# Mutating an antibody Fv against acylphosphatase

The antibody covers a largely helical patch of acylphosphatase, where glutamates and arginines mix with leucines, bordered by a loop and a strand tryptophan. All structures and outcomes here are computed predictions, and none is measured.

Target sequence: MTDVARPDVQACEQVRLTAWVRGRVQGVGFRWWVRARALELGLTGVARNLPDSRVEVVAEGPRERCAELLELLSGVPRHGRPGFVAGVTAEWSTARGGYSGFTQA

Starting design: VH: QVQLVQSGAEVKKPGSSVKVSCKASGGTFSDLSVHWVRQAPGQGLEWIGRIFTVDGSTNYNQKFKGRATITADKSTSTAYMELSSLRSEDTAVYYCARYLFSSGIGAEYWGQGTLVTVSS VL: QIQLTQSPSSLSASVGDRVTITCSASSSVLYIYWYQQKPGKAPKAWIYYTDSLASGVPSRFSGSGSGTDYTLTISSLQPEDFATYYCQQRLNSPPTFGGGTKVEIK

Modelled complex:
Amino acid sequence: MTDVARPDVQACEQVRLTAWVRGRVQGVGFRWWVRARALELGLTGVARNLPDSRVEVVAEGPRERCAELLELLSGVPRHGRPGFVAGVTAEWSTARGGYSGFTQA
Amino acid sequence: QVQLVQSGAEVKKPGSSVKVSCKASGGTFSDLSVHWVRQAPGQGLEWIGRIFTVDGSTNYNQKFKGRATITADKSTSTAYMELSSLRSEDTAVYYCARYLFSSGIGAEYWGQGTLVTVSS
Amino acid sequence: QIQLTQSPSSLSASVGDRVTITCSASSSVLYIYWYQQKPGKAPKAWIYYTDSLASGVPSRFSGSGSGTDYTLTISSLQPEDFATYYCQQRLNSPPTFGGGTKVEIK
């Protein structure tokens, strides 16, 4: 019962996804929806409204989980995604840490 | 209209290598990731690995780590999977699969498959 | 890695029958994805996120489940549903597939 998973498994890769979501995504419950999805995926970070009407999503965690969040943001609406997503631009970087849970801003 | 076209079938000897290509029809290479999956005759599906085309990050099934190399060339919209030290057990149809999420279009595309036969 | 066990491995059913295929995970997963594969063809994405039908999939198909136990159901089997169905998880690396369920029309 003390078998320990191999620490060099690539599933342990921790990344930062920064996504900028365009469309009708402010004032419609979109950030709350993003937070719900991110928490289900075990991600930390923030979804914030930008002055230019976009939503910025910063998520940190395993790359496969961050990629799934990006799919949820940019693909066909699932899980009651509110508003309308016209497009998503994404950037990947090394996880920096510093987030506790996933918040709205 | 977007299709993934893979290179043709190959017959290989044990101990050699094979490199299978997967090109996006129509010239657009905007996928988040390209995955490689194989299926031995009469068997199920087995994930080999994937590459994120944006930054070249790879992840491999541990079973194939050391033998499989996945690469991508953005300029030609083509991904490649190379498998070395081939054995008869590597005889399978090899598929590429791409996830495309540009501008509210969510779709998963699979190539037609490439039969690789390993025999003496 | 997470092992997915599909049941049954094969089945024969008549046109109009209700067919249920199960997929059990060795530990809890968030979502299960389903694929349909016809002989000689590549797999086709069929159900995303446990219960969301891919574009063009007939409404007679449905998916459900949570935790470790998931199902694909065909409410009224049609001749074009002859295929092998695979479940997949992809959020816990490495992605893994179930062994498949072959559906034959009798």
């Amino acid at each position: 019962m003390t078998d320990v998973a191999r620490p060099d498994v690539q599933a342990c890769e921790q990344v930062r996804l920064t996504a900028w979501v365009r469309g009708r995504v402010q004032g419609v419950g979109f950030r709350w929806w993003v937070r719900a999805r991110a928490l289900e995926l075990g991600l930390t970070g923030v979804a914030r409204n930008l002055p230019d009407s976009r939503v910025e999503v910063v998520a940190e965690g395993p790359r496969e989980r961050c990629a799934e969040l990006l799919e949820l943001l940019s693909g066909v609406p699932r899980h009651g995604r509110p508003g309308f997503v016209a497009g998503v631009t994404a950037e990947w970087s090394t996880a920096r840490g510093g987030y506790s849970g996933f918040t709205q801003a | 209209q977007v299709q993934l076209v893979q290179s043709g079938a190959e017959v290989k000897k044990p101990g050699s290598s094979v490199k299978v290509s997967c090109k996006a029809s129509g010239g657009t290479f905007s996928d988040l990731s390209v995955h490689w999956v194989r299926q031995a005759p009469g068997q199920g599906l087995e994930w080999i690995g994937r590459i994120f085309t944006v930054d070249g990050s790879t992840n491999y099934n541990q079973k194939f780590k050391g033998r499989a190399t996945i690469t991508a060339d953005k300029s030609t919209s083509t991904a490649y999977m190379e498998l070395s030290s081939l054995r008869s057990e590597d005889t399978a149809v090899y598929y590429c699969a791409r996830y495309l999420f540009s501008s509210g279009i969510g779709a998963e595309y699979w190539g037609q498959g490439t039969l690789v036969t390993v025999s003496s | 890695q997470i092992q997915l066990t599909q049941s049954p491995s094969s089945l024969s059913a008549s046109v109009g029958d209700r067919v249920t295929i199960t997929c059990s995970a060795s530990s809890s997963v968030l979502y299960i994805y389903w694929y349909q594969q016809k002989p000689g063809k590549a797999p086709k994405a069929w159900i995303y996120y446990t219960d969301s039908l891919a574009s063009g999939v007939p409404s007679r198909f449905s998916g459900s489940g949570s935790g470790t136990d998931y199902t694909l159901t065909i409410s009224s089997l049609q001749p074009e549903d002859f295929a092998t169905y695979y479940c997949q998880q992809r959020l816990n690396s490495p992605p893994t597939f179930g062994g498949g369920t072959k559906v034959e029309i009798k």

Numbering is sequential along each chain. Each step mutates the running best, initially the starting design, and only improvements are carried forward.

## Step 1: light-chain Y49L/N92D

Light-chain Y49 hydrogen-bonds to target E68 and E71 and rests against E68, L72 and R78; light-chain N92 grazes target R65. In the Y49L/N92D variant, predicted recognition of the target is far poorer. No reliable pose emerges. Lost hydrogen bonds or added negative charge could be responsible.

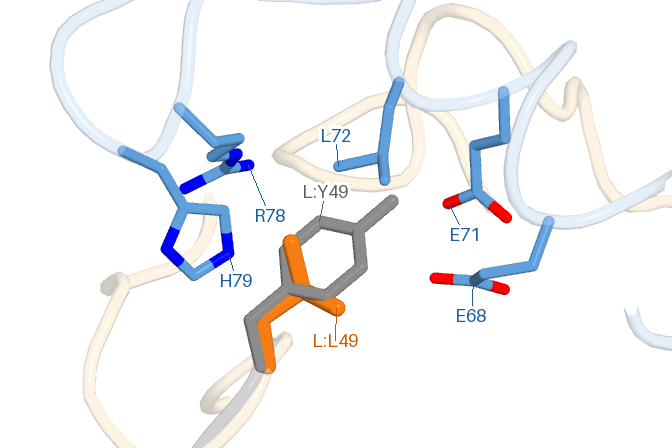
Light-chain Y49L (old side chain gray, new orange) with target E68, E71, L72 and R78 (blue). Each close-up shows one of several predicted models, with close polar atoms joined by dashes; the text counts only contacts that most of the models share.

## Step 2: heavy-chain F52M

Heavy-chain F52, in CDR-H2, lies against target R63, A67 and W92. The model suggests that F52M leaves affinity far lower. The new contacts are uncertain, but flexible methionine probably substitutes poorly for a flat ring.

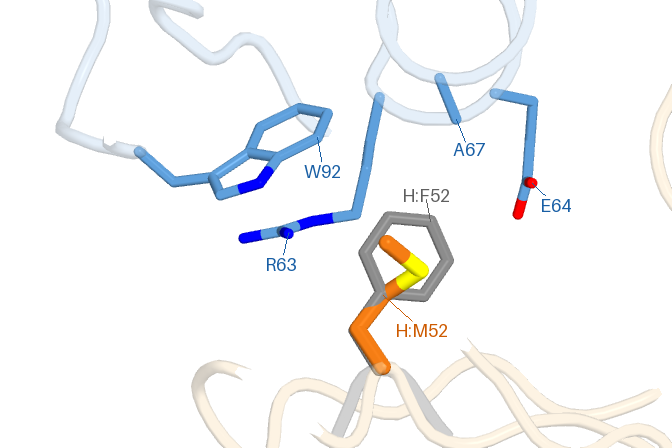
Heavy-chain F52M with target R63, E64, A67 and W92.

## Step 3: heavy-chain S57G

Heavy-chain S57 touches and hydrogen-bonds to target R63. When S57G is introduced, the modelled complex is much weaker, with no dependable pose. Glycine removes the hydroxyl and may loosen CDR-H2.

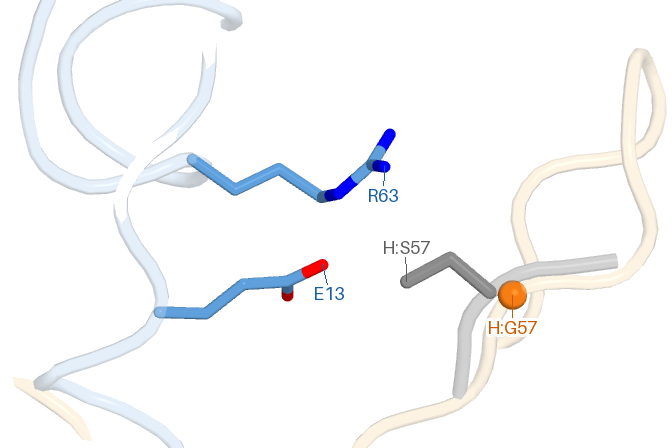
Heavy-chain S57G with target E13 and R63.

## Step 4: light-chain N92S

Light-chain N92, in CDR-L3, only brushes target R65. One would expect the N92S variant to bind far more weakly than the running best. Its placement is uncertain, and so slight a contact does not explain the loss.

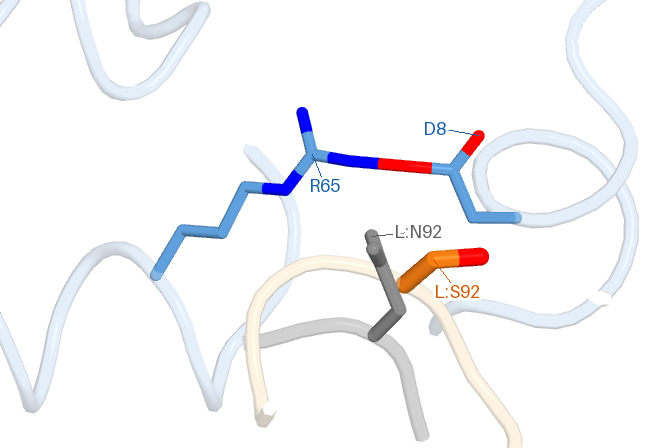
Light-chain N92S with target D8 and R65.

## Step 5: heavy-chain G106H / light-chain L30W

Heavy-chain G106, in CDR-H3, grazes target G75 and V76; light-chain L30, in CDR-L1, rests on target E40 and L41. The pair is predicted to be strongly affinity-reducing. No clear pose results. Either larger side chain might crowd the interface.

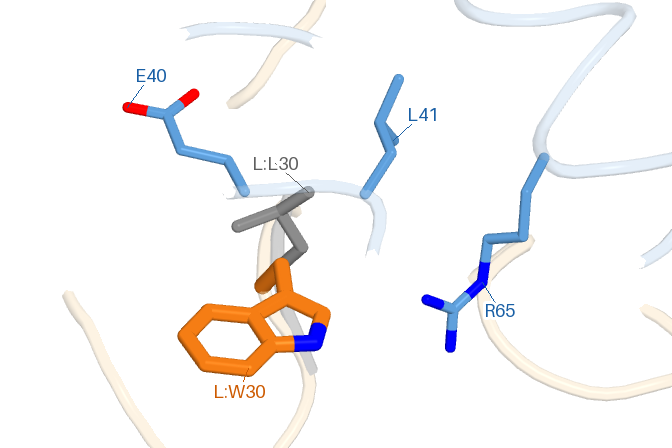
Light-chain L30W with target E40, L41 and R65.

## Step 6: light-chain S93W

Light-chain S93 has no consistent target contact. Following S93W, the computed complex is far less stable, and its geometry is unclear. Perhaps CDR-L3 cannot accommodate so large a ring.

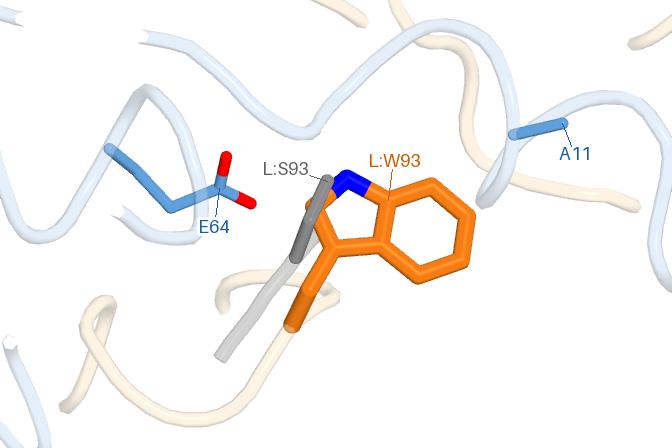
Light-chain S93W with target A11 and E64.

## Step 7: heavy-chain R50E/T58H

Heavy-chain R50 forms a salt bridge with target E64 but sits near the like-charged R63; heavy-chain T58 skims target Q10. In the R50E/T58H variant, predicted recognition is far poorer, without a trustworthy pose. Turning attraction to E64 into repulsion is a plausible cause, although histidine may contribute.

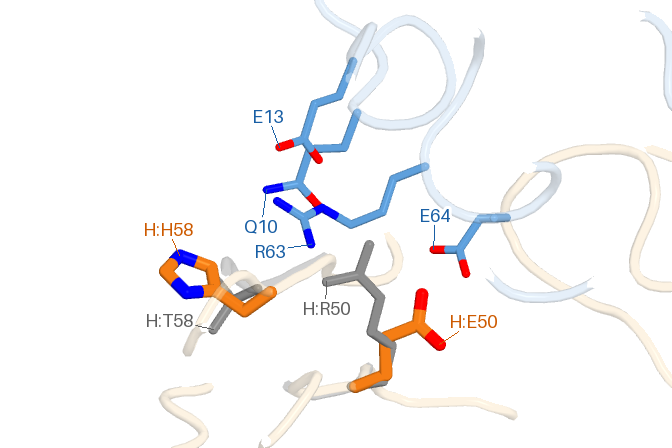
Heavy-chain R50E/T58H with target Q10, E13, R63 and E64.

## Step 8: heavy-chain S33F/G104L

Heavy-chain S33, in CDR-H1, makes no lasting contact; heavy-chain G104 shares a backbone hydrogen bond with target S74. The model suggests that S33F/G104L leaves affinity far higher, making this the running best.

The pose shifts. The new phenylalanine covers target R63, E64 and A67, while the leucine merely brushes S74, A86 and G87. Heavy-chain L32 gains packing against target W92, as does heavy-chain F101 against S74. Heavy-chain R50 escapes target R63's charge, although heavy-chain F52 loses A67 and heavy-chain S57 loses its hydrogen bond. Burying alanine and the hydrocarbon stems of charged residues under a ring may help, but neither mutation is tested alone.

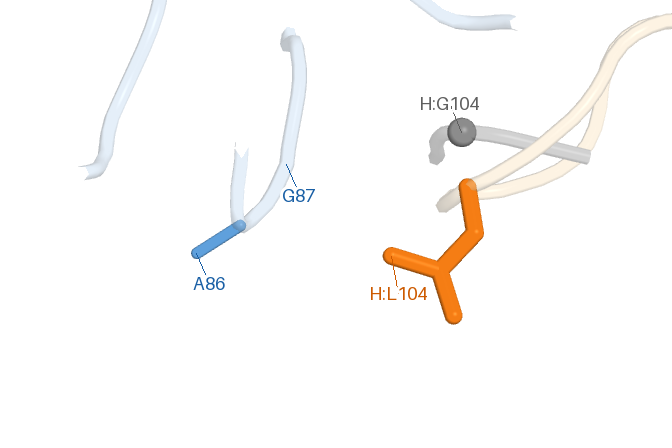
Heavy-chain G104L with target A86 and G87.

## Step 9: heavy-chain S103F

Heavy-chain S103, in CDR-H3, just reaches target V88. When S103F is introduced, the modelled complex is about as tight, so serine stays. The ring meets target A86 and G87, small residues that may offer little surface to bury.

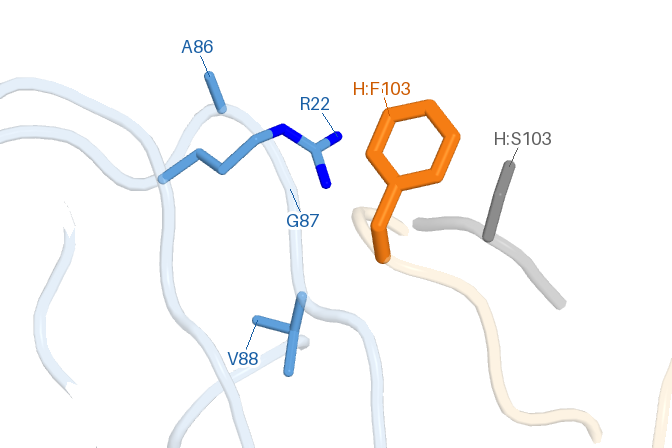
Heavy-chain S103F with target R22, A86, G87 and V88.

## Step 10: light-chain L30D

Light-chain L30 leans on target E40 and L41. One would expect the L30D variant to bind far more weakly than the running best. The pose is unresolved, but aspartate would plausibly repel E40 and forfeit hydrophobic contact with L41.

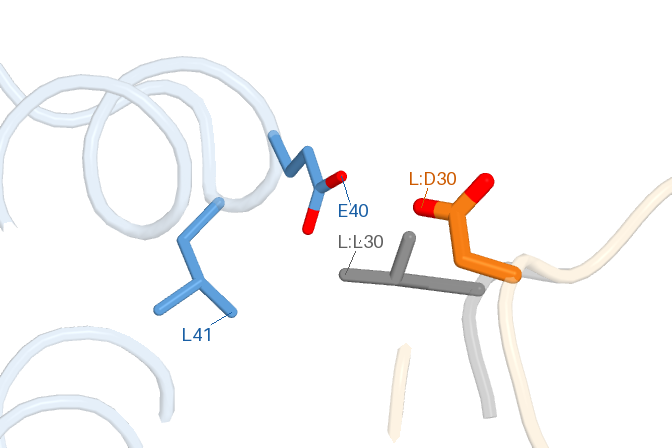
Light-chain L30D with target E40 and L41.

## Step 11: heavy-chain L32F/G106Y

Heavy-chain L32 contacts target W92, and heavy-chain G106 now grazes target E71. The pair is predicted to be roughly affinity-neutral and is not kept. Phenylalanine meets target L70 and W92, and tyrosine meets A67 and E71, but heavy-chain F101 loses its packing against target S74. Gains and losses may cancel.

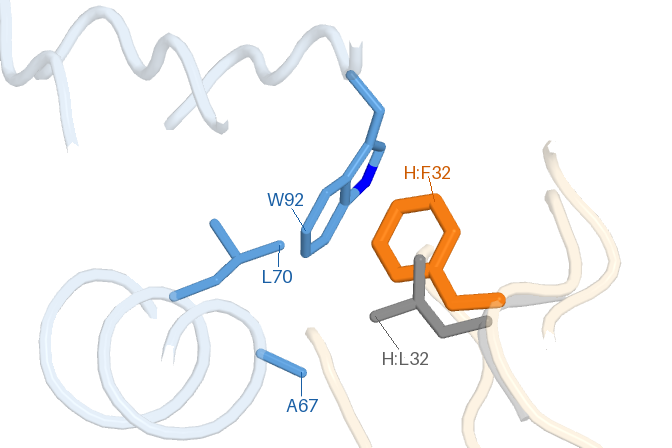
Heavy-chain L32F with target A67, L70 and W92.

## Step 12: light-chain L91I

Light-chain L91 sits against target E68 and makes a backbone hydrogen bond to target R65. Following L91I, the computed complex is far less stable, with no reliable placement. Isoleucine branches nearer the backbone, which could disturb that bond.

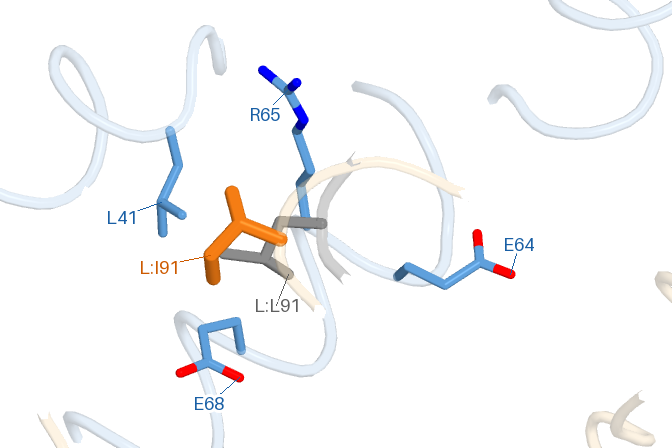
Light-chain L91I with target L41, E64, R65 and E68.

## Step 13: heavy-chain F29L

Heavy-chain F29, in CDR-H1, has no regular target contact. In the F29L variant, predicted recognition is better, and it becomes the running best. Leucine makes no regular contact either, but light-chain Y31 gains packing against target E68 and a hydrogen bond to target H79. The effect is presumably indirect.

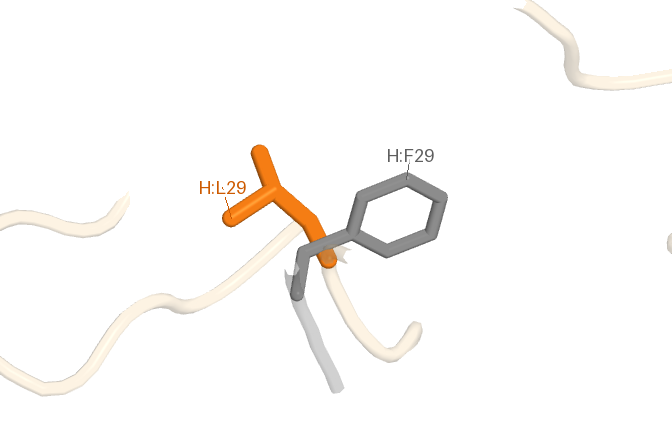
Heavy-chain F29L, with no target residue near enough to draw.

## Step 14: heavy-chain F33Y / light-chain L30V

Heavy-chain F33 covers target R63, E64 and A67; light-chain L30 touches target E40 and L41. The model suggests that the pair leaves affinity far lower. No convincing pose emerges. A poorly accommodated hydroxyl, valine's shorter reach, or both could explain this.

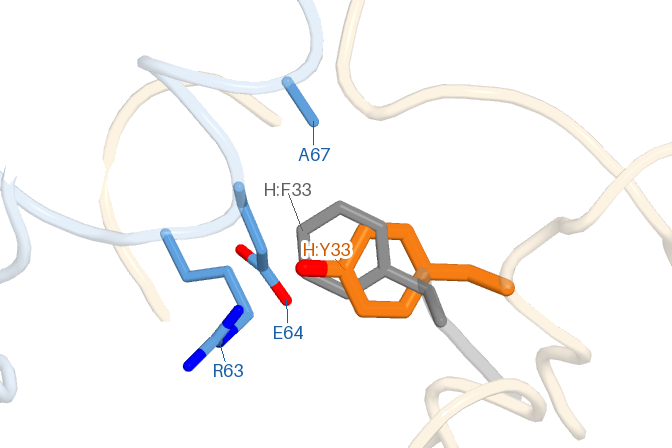
Heavy-chain F33Y with target R63, E64 and A67.

## Step 15: heavy-chain Y99A

Heavy-chain Y99, in CDR-H3, lacks a persistent target contact. When Y99A is introduced, predicted binding is little different, so tyrosine stays. Alanine also lacks such contact, suggesting that the ring contributes little to binding.

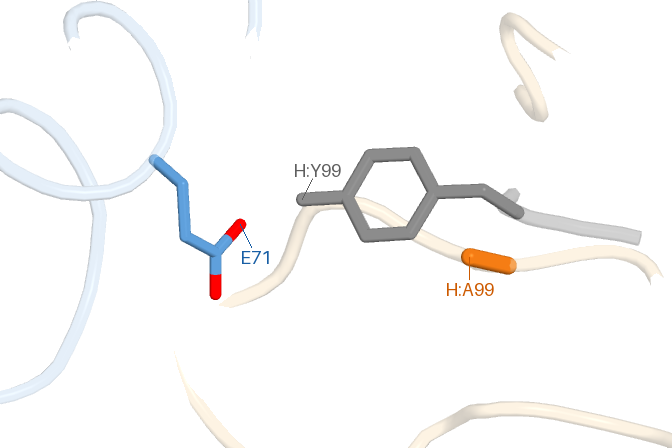
Heavy-chain Y99A with target E71.

## Step 16: heavy-chain G106S / light-chain Y31R

Heavy-chain G106 now has no consistent contact; light-chain Y31 lies against target E68 and H79, hydrogen-bonding to the latter. One would expect this variant to bind more tightly than the running best, which it replaces.

Arginine trades those contacts for a salt bridge with target E68, serine finds no steady partner, and light-chain L30 loses target L41. A positive charge probably suits this glutamate-rich helix, though the two mutations' contributions cannot be separated.

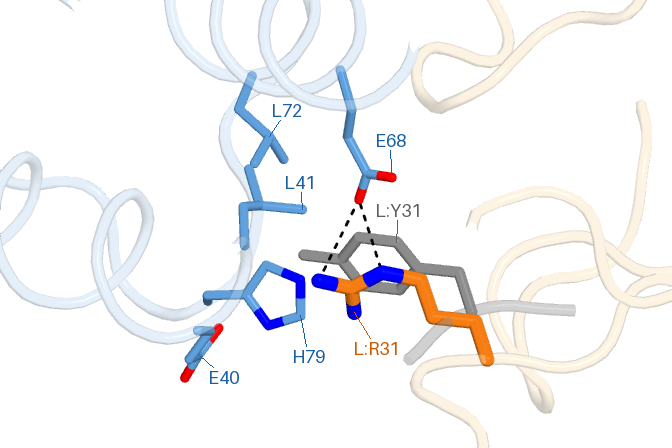
Light-chain Y31R with target E40, L41, E68, L72 and H79.

## The resulting design

The overall best carries heavy-chain F29L/S33F/G104L/G106S and light-chain Y31R. Its interface is confidently modelled, and its predicted binding is far better than the starting design's.

Final sequence: VH: QVQLVQSGAEVKKPGSSVKVSCKASGGTLSDLFVHWVRQAPGQGLEWIGRIFTVDGSTNYNQKFKGRATITADKSTSTAYMELSSLRSEDTAVYYCARYLFSSLISAEYWGQGTLVTVSS VL: QIQLTQSPSSLSASVGDRVTITCSASSSVLRIYWYQQKPGKAPKAWIYYTDSLASGVPSRFSGSGSGTDYTLTISSLQPEDFATYYCQQRLNSPPTFGGGTKVEIK

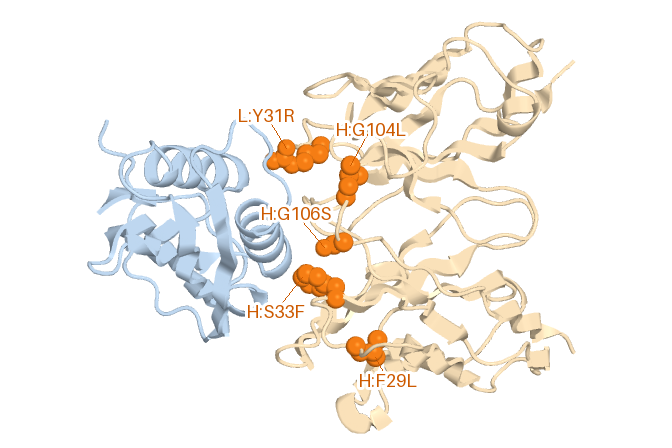
The whole final complex, with the target pale blue, the binder pale orange and mutated side chains as orange spheres.

## What this target wants from a binder

The predictions favor hydrophobic cover over target R63, E64, A67 and W92, supplied by aromatic heavy-chain F33 and F52 and aliphatic heavy-chain L32 and V54. They also favor complementary charges: heavy-chain R50 with target E64, heavy-chain D55 with target R63, and light-chain R31 with target E68.

Elsewhere, heavy-chain S57 rests against target R63, heavy-chain F101 covers target E64 and E68, and heavy-chain F101 and S102 hydrogen-bond to target E71. Light-chain L91 holds target R65 and E68, while the ring of light-chain Y49 and the hydroxyl of light-chain S52 engage target R78.

The predictions disfavor aspartate at light-chain position 30 and tryptophan at light-chain position 93. They also warn against seemingly mild mutations: heavy-chain F52M and S57G, and light-chain L91I and N92S. Extra rings at heavy-chain position 103, or at 32 and 106 together, add contacts without a predicted gain, so where a ring sits appears to matter more than adding bulk.